Side-chain preferences of a nanobody modelled against an LmbE family protein

The target was an LmbE family protein from Paraburkholderia, with the sequence: MESNQRLLVISPHLDDAVLSCGLLLAAHPGTVVCTVFTAPPAENITTDWDRAAGFADAFEAMRTRQAEDREALGLLSALPVHLLFRDAQYHASPGADELMTALSQIVAHAKPTRVLMPLGLFHSDHVMVANACLALMRRQPATRFIAYEDVPYRRMSGVVQERLCDLAKRGYAADAPHALDVPGTTQHERMKRAALDAYRSQLRAFGPEGQASLFSPERYWQLGRDESSRHPQSA

The starting binder was a nanobody (VHH), numbered sequentially along its chain: QLQLVESGGGLVQAGGSLRLSCTASGSMDDTGWFRQGPGKEREFVAYIGPDIGLTNYADSVKGRFTISRDNAKNTLYLQMNSLKSEDTAVYYCAVSAGFNSPAVVWGKGTRVTVSS

Co-folded model of the target and the binder:
């Protein structure tokens, strides 16, 4: 990670970038964090997750969660961008092409040298965003794409290995990234913890059991196209 | 906390079929099936999200296994066809503890034995 690195982190939900990349963000002030699922539903409904987070309804939930994200990223000197897509709890999930198009516009504006994307583990929203980023990668050959292991789900037995196998079958190589070994300092750890604490509503909804798994080490995979095995696939 | 009860395991001849069920005590978010064969670590089998259309399968089961769910009954299914001896395992359902929760609730497992 030499000078002139411009990072763009793609986050499914309002918390995921800090959960999975908080040490990286602390080490790279000025990083743009683009969060996909930030919009309330068209109708002001109440969901079980929003209630568990302490909200009366989805409008309060998304307004407050957006503010928590700005606070958290501010503590890391990161720059929030909120795309206005709805997550799966609101039953109006976007299409893959729509997501890829929106992400392409963000890349064109931010001009990153590296895009950090979710590996896409277990959660349907995470998988959806990861797959949109893979489609984007095919259209951005000069930009490096790095997958971060989705901290909430990476401990599920076999999930990381299966996802890496799926990527290989789709023609994407994933190499362990020595270049993203973040020299975690005690200060960076404190900064990550402070930023995580700003997501008060999500920590409440996680509860003590959910919070117990959140402080595992960050892991990253350098993605590439396997040029030696590239061949047309029939529809 | 959700309670999960798996059923449908048993002894089956190679080439045969079984359907596993996992019934939850309440509504389910992201769900999946995992398995642990003799002397092996637990491995991912399949997942399905709370909305339609987003599924994923381990390569070893693609085309043979189908995951589905019935949200009205809070039940997750795994249809297993063309079974092979390497499918012998204890099969576990996994359900997110909440929509965006990092915690996962595991069932106790149901044994599947495929005889050659």
């Amino acid at each position: 990670m030499e000078s002139n690195q411009r990072l763009l982190v793609i986050s499914p939900h309002l918390d995921d970038a800090v959960l999975s990349c908080g040490l990286l963000l602390a080490a790279h002030p000025g990083t743009v964090v683009c969060t996909v699922f930030t919009a309330p539903p068209a109708e002001n409904i109440t969901t079980d997750w929003d209630r568990a987070a302490g909200f009366a309804d989805a409008f309060e939930a998304m307004r407050t969660r957006q503010a928590e994200d700005r606070e958290a990223l501010g503590l890391l000197s990161a720059l929030p961008v909120h795309l206005l897509f709805r997550d799966a709890q609101y039953h109006a999930s976007p299409g893959a092409d729509e997501l890829m198009t929106a992400l392409s516009q963000i890349v064109a504006h931010a001009k990153p040298t590296r895009v950090l994307m979710p590996l896409g583990l277990f959660h349907s929203d995470h998988v959806m965003v990861a797959n949109a980023c893979l489609a984007l990668m095919r259209r951005q050959p000069a930009t490096r794409f790095i997958a971060y292991e989705d901290v909430p789900y990476r401990r599920m037995s076999g999930v990381v290995q299966e996802r890496l196998c799926d990527l290989a079958k789709r023609g994407y190589a994933a190499d362990a990234p020595h270049a993203l070994d973040v020299p975690g300092t005690t200060q960076h750890e404190r900064m990550k913890r402070a930023a995580l604490d700003a997501y008060r509503s999500q920590l409440r909804a996680f509860g003590p059991e959910g919070q117990a798994s959140l402080f595992s080490p960050e892991r990253y995979w350098q993605l590439g196209r396997d040029e030696s095995s590239r061949h047309p696939q029939s529809a | 906390q959700l309670q999960l009860v798996e059923s449908g395991g048993g002894l089956v001849q190679a080439g045969g079929s079984l359907r596993l069920s996992c019934t939850a005590s309440g509504s389910m978010d992201d769900t999946g099936w995992f398995r642990q064969g003799p002397g092996k670590e637990r491995e991912f089998v399949a997942y399905i999200g709370p909305d339609i259309g987003l599924t994923n399968y381990a390569d070893s089961v693609k085309g043979r296994f189908t995951i589905s769910r019935d949200n009205a009954k809070n039940t997750l299914y795994l249809q297993m066809n063309s079974l092979k001896s390497e499918d012998t395992a204890v099969y576990y359902c996994a359900v997110s503890a909440g929509f965006n929760s990092p915690a996962v609730v595991w069932g106790k497992g149901t044994r599947v034995t495929v005889s050659s």

All structures and effects on binding described here came from computation, and none was measured experimentally.

1. The swap Tyr47Asn gave a variant that was expected to be a stronger binder than the starting design. Tyr47, on the nanobody's framework face just before CDR2, had rested against the target's Phe122 and Ser124. The smaller asparagine gave up the Ser124 contact but stayed against Phe122 and formed a hydrogen bond to its backbone. A short polar side chain able to pair with the main chain of this target loop probably suited the site better than an aromatic ring. The variant became the running best.

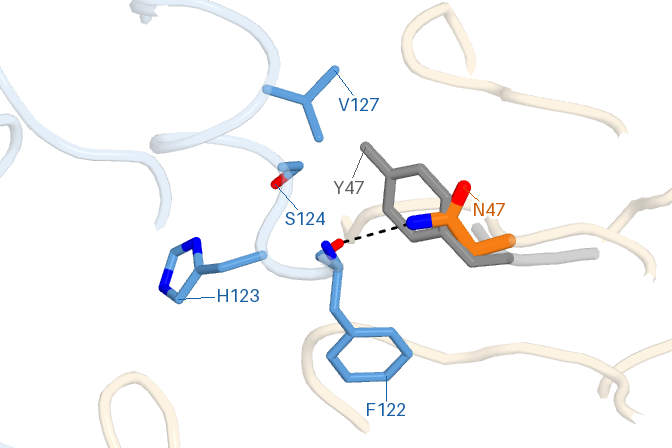
The Tyr47Asn swap is shown with the old side chain in gray, the new one in orange, and target residues Phe122, His123, Ser124 and Val127 in blue. Throughout, dashed lines are the polar contacts of just the one model drawn; the description keeps to bonds found in a majority of the models.

2. With Pro102Val, the nanobody was expected to be a far weaker binder than the running best. Pro102, in CDR3, had nestled among the target's Pro152, Phe206, Gly210 and Leu214, a largely nonpolar patch. The valine variant could not be placed reliably on the target, so its contacts were unknown. Since valine is also small and hydrophobic, the result suggested that the shape of the proline ring, or its restraint of the backbone, mattered. Proline was retained.

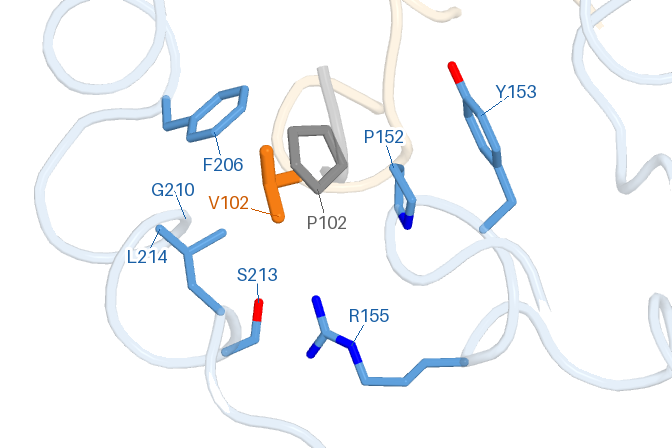
Pro102Val is shown among target residues including Pro152, Phe206, Gly210 and Leu214.

3. Val104Pro was expected to make a much weaker binder. Val104, toward the end of CDR3, had made a hydrophobic contact with the target's Met156, and no dependable model of the complex emerged with proline there. Proline removes the backbone amide hydrogen and restricts the main chain, so it may have distorted the base of the loop. The swap was dropped.

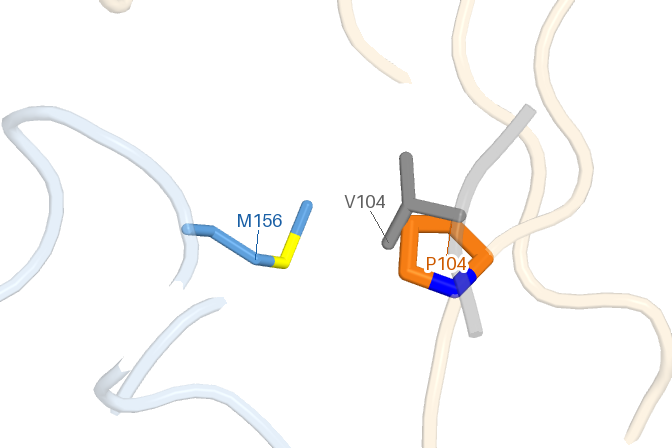
Val104Pro is shown beside the target's Met156.

4. The double swap Asp29Tyr/Thr31Val was expected to yield a stronger binder. In CDR1, Asp29 had made no consistent contact with the target, whereas tyrosine reached the target's Gln89. Residue 31 only grazed the target's Phe122, whether as threonine or valine. Elsewhere, the binder's Leu54 gained a contact with the target's Val127. The broad tyrosine ring lying against Gln89 offered a plausible explanation, although neither swap was tried alone. Both were carried into the new running best.

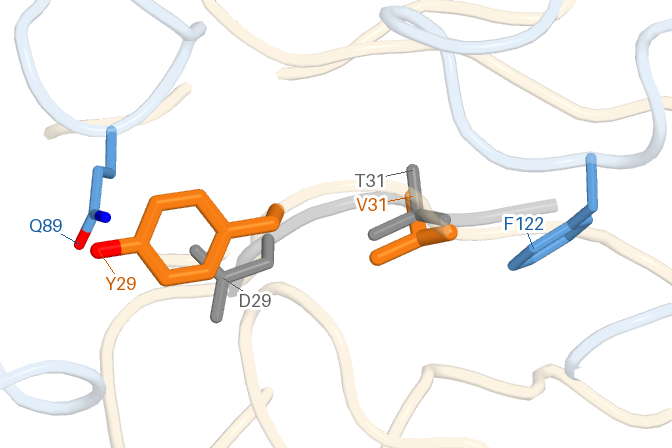
Asp29Tyr/Thr31Val is shown with the target's Gln89 and Phe122.

5. For Asp51Ala/Ser101Tyr, the expectation was a weaker binder. Asp51, in CDR2, had formed a hydrogen bond to the target's His91, while alanine merely brushed the target's Ser93. In CDR3, Tyr101 kept the serine's contact with the target's Trp49 and also lay against Phe206 and Gly210, hydrogen-bonding to their backbones. The binder's Val104 gained a contact with the target's Phe122. However, the binder's Phe44 lost its main-chain hydrogen bond with the target's Ser157 and its contact with Gly158, and the binder's Leu54 parted from the target's Val127. The losses apparently outweighed the gains, though neither swap could be blamed individually. The running best was unchanged.

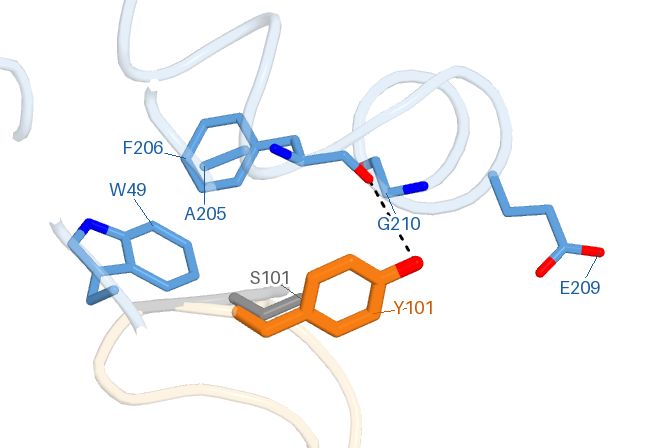
Ser101Tyr is shown with target residues Trp49, Ala205, Phe206, Glu209 and Gly210.

6. The Asn100Pro variant was expected to be a far weaker binder. Asn100, in the middle of CDR3, had hydrogen-bonded to the target's His13 and His123 while lying against His13 and Trp49. With proline, the binding arrangement was too uncertain to interpret. Proline has no polar side-chain group to replace those bonds and may also have bent the loop unfavorably. It was not adopted.

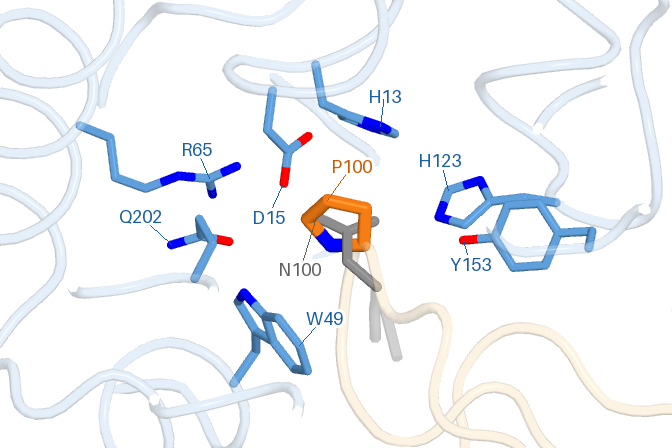
Asn100Pro is shown with surrounding target residues, including His13, Trp49 and His123.

7. Asp51Leu/Phe99Asn produced what was expected to be a much weaker binder. Phe99, in CDR3, had been surrounded by the target's Trp49, Asp87, Ala88, Gln89 and His123, with its backbone hydrogen-bonded to His123. The variant gave no trustworthy complex. A small amide would probably fill that pocket poorly, and leucine could not reproduce the bond from Asp51 to the target's His91, but the two effects could not be separated. Both swaps were discarded.

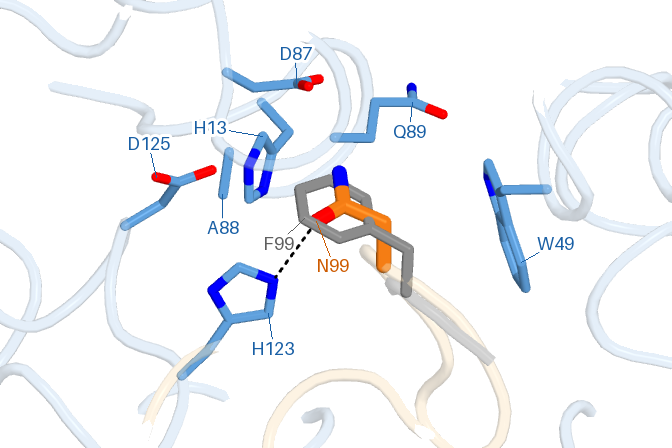
Phe99Asn is shown among target residues including Trp49, Asp87, Ala88, Gln89 and His123.

8. Ala103Asn/Val104Phe was expected to leave binding about as strong as before. Ala103, in CDR3, had touched the target's Glu209, and asparagine instead hydrogen-bonded to the backbone of the target's Phe206. Phe104 kept the valine's contact with the target's Met156 and extended to Phe122 and Tyr153. Meanwhile, the binder's Asn100 lost its hydrogen bond to the target's His13. Gains and losses may have cancelled, showing that added contacts need not improve a prediction. The pair was not carried forward.

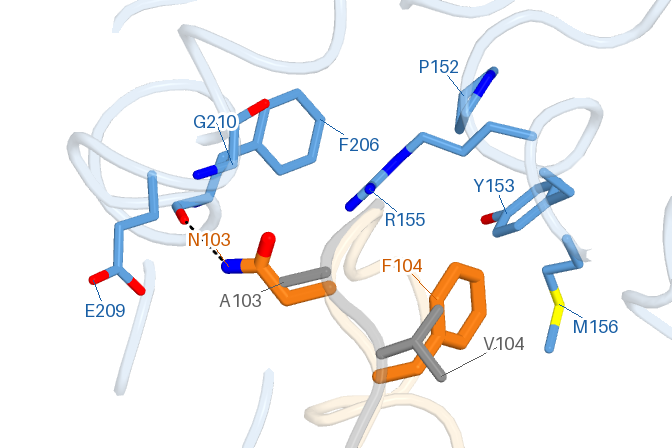
Ala103Asn/Val104Phe is shown with target residues including Tyr153, Met156, Phe206 and Glu209.

9. With Asn100His, a stronger binder was expected. Histidine remained against the target's His13 and Trp49 and added a contact with Tyr153. It exchanged the asparagine's hydrogen bonds to the target's His13 and His123 for bonds to Asp15, Asp16 and Tyr153. The neighboring binder residue Phe99 also came against His13, although the binder's Leu54 lost touch with the target's Val127. An imidazole combines a flat ring with polar nitrogens, which plausibly suited a site lined by both aromatic and acidic residues. This variant became the running best.

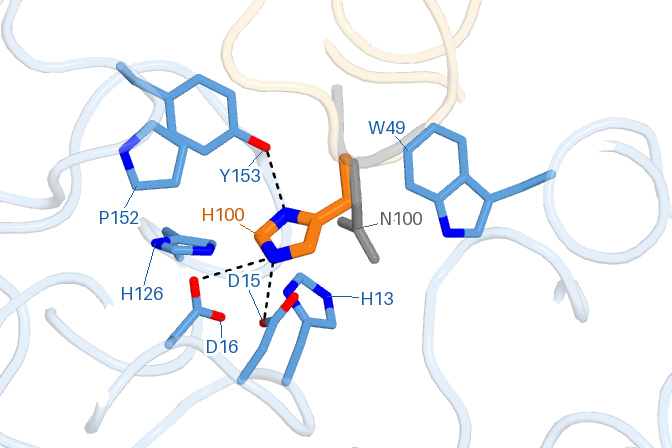
Asn100His is shown with target residues including His13, Asp15, Asp16, Trp49 and Tyr153.

10. The Asp51Pro/Phe99Met variant was expected to be a far weaker binder. In the running best, Asp51 only skimmed the target's His91 and Ser93, whereas Phe99 was enclosed by the target's His13, Trp49, Asp87, Ala88, Gln89 and His123. The modelling did not settle on a convincing complex for the variant. Flexible methionine may have been a poor substitute for a flat ring, proline may have strained CDR2, or both may have contributed. Neither swap was kept.

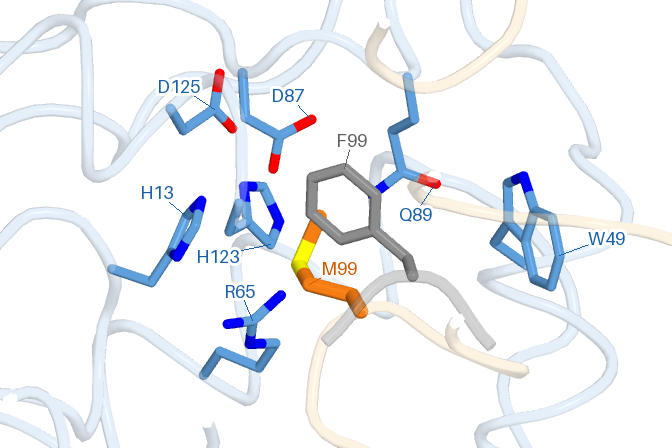
Phe99Met is shown with target residues including His13, Trp49, Asp87, Gln89 and His123.

11. Asp30Phe/Pro102Arg was expected to give a much weaker binder. Asp30, in CDR1, had lain along the target's Phe122, His123 and Ser124, hydrogen-bonding to His123 and to both the side chain and backbone of Ser124. Pro102 had occupied the nonpolar patch around the target's Phe206. The new contacts could not be assigned reliably. Phenylalanine cannot make the aspartate's side-chain bonds, and arginine is long and charged where proline was compact, so either could have been responsible. The running best stood.

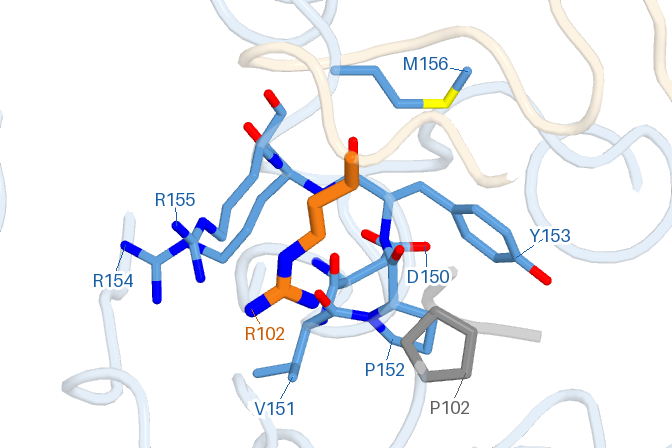
Pro102Arg is shown with the variant laid onto the earlier design's pose, near target residues Asp150 through Met156.

12. After His100Phe, the nanobody was expected to be a far weaker binder. Phenylalanine still lay against the target's His13 and Trp49, and touched Arg65 in place of Tyr153, but the hydrogen bonds to Asp15, Asp16 and Tyr153 disappeared. The binder's Phe99 also lost its His13 contact, and a new hydrogen bond from the binder's Asp51 to the target's Ser93 did not compensate. Together with the asparagine and proline results, this implied that position 100 depended on polar bonding and that a ring alone was insufficient. Histidine stayed.

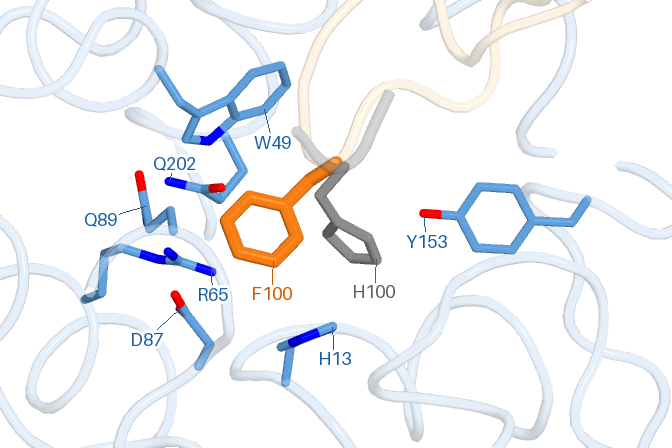
His100Phe is shown with target residues including His13, Trp49, Arg65 and Tyr153.

13. For Asp30Asn/Asp51Ser, a much weaker binder was expected. Asp30 had been hydrogen-bonded to the target's His123 and Ser124, while Asp51 had made only glancing contact with the target's His91 and Ser93. The variant's position on the target was left unresolved. Asparagine nearly matches aspartate in shape but loses the charge and replaces an acceptor with a donor, which may have disrupted the bonds at position 30. Because Asp51 lost its charge too, that reading remained tentative. Both aspartates were retained.

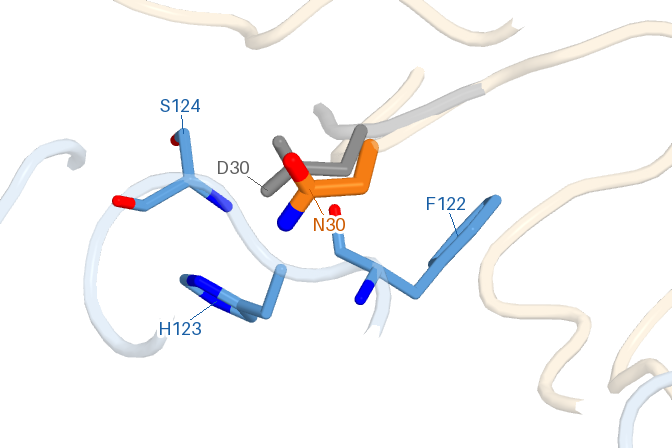
Asp30Asn is shown with the variant superimposed on the earlier design's pose, beside the target's Phe122, His123 and Ser124.

14. Asn47Leu was expected to make a far weaker binder. Leucine preserved the contact with the target's Phe122 but could not hydrogen-bond to its backbone. Further away, the binder's Phe34 and Phe99 lost contact with the target's Ser157 and His13, respectively, and the binder's His100 traded its bond to the target's Asp16 for one to His13. Both tyrosine and leucine thus touched Phe122 without bonding to it, and both fared worse than asparagine, suggesting that the backbone bond helped seat the nanobody. Asparagine was kept.

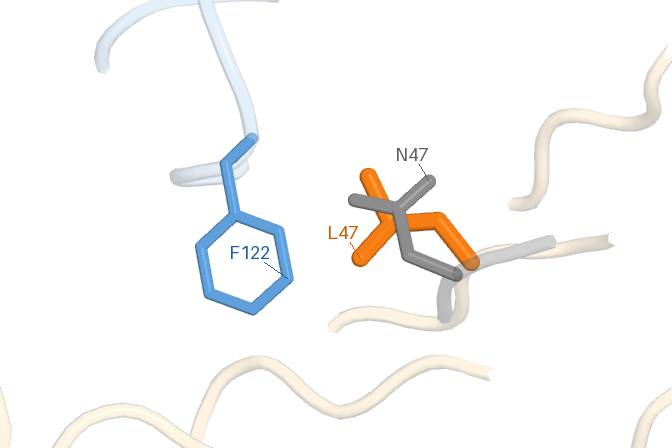
Asn47Leu is shown beside the target's Phe122.

The best design overall was variant 9, which carried Asp29Tyr/Thr31Val/Tyr47Asn/Asn100His and was expected to be a far stronger binder than the starting design. Its interface was modelled with confidence, and its sequence was: QLQLVESGGGLVQAGGSLRLSCTASGSMYDVGWFRQGPGKEREFVANIGPDIGLTNYADSVKGRFTISRDNAKNTLYLQMNSLKSEDTAVYYCAVSAGFHSPAVVWGKGTRVTVSS

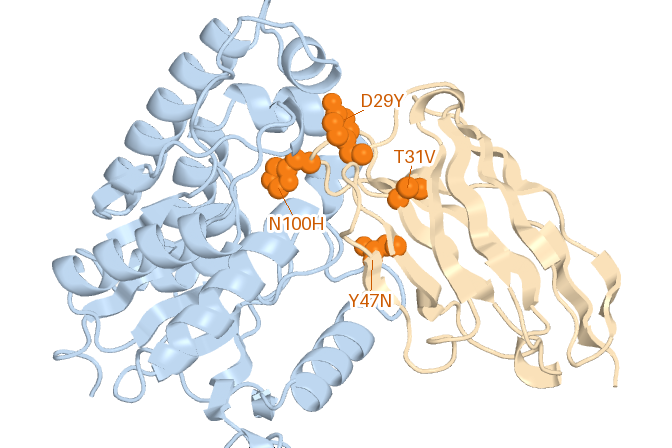
The whole final complex is shown with the target in pale blue, the binder in pale orange, and the side chains that differ from the start as orange spheres.

Taken together, the predictions favored a binder whose CDR3 matched the chemistry of neighboring target sites. Position 100 was best served by histidine, a polar ring that bonded to the target's Asp15, Asp16 and Tyr153. Position 102 favored compact, rigid proline against the patch around the target's Pro152 and Phe206. Phenylalanine appeared to suit position 99, beside the target's Trp49 and His123, although it was only replaced in double swaps.

Along the target's Phe122 to Ser124, the predictions favored short hydrogen-bonding side chains: asparagine at binder position 47 and, less certainly, aspartate at 30. The binder's Tyr29 and Val31 were favored as a pair. Its Phe34 and Phe44 covered the target surface from Met156 to Glu162, and its Asp59 formed a salt bridge with the target's Lys169, but these framework residues were never varied.

The predictions argued against nonpolar side chains at binder positions 47 and 100, proline at 100 or 104, and replacement of Pro102. Every variant that changed Asp51 also fared worse, though always alongside another swap. Larger side chains at 101, 103 and 104 brought no net benefit in the combinations tried, where new contacts came with the loss of existing hydrogen bonds.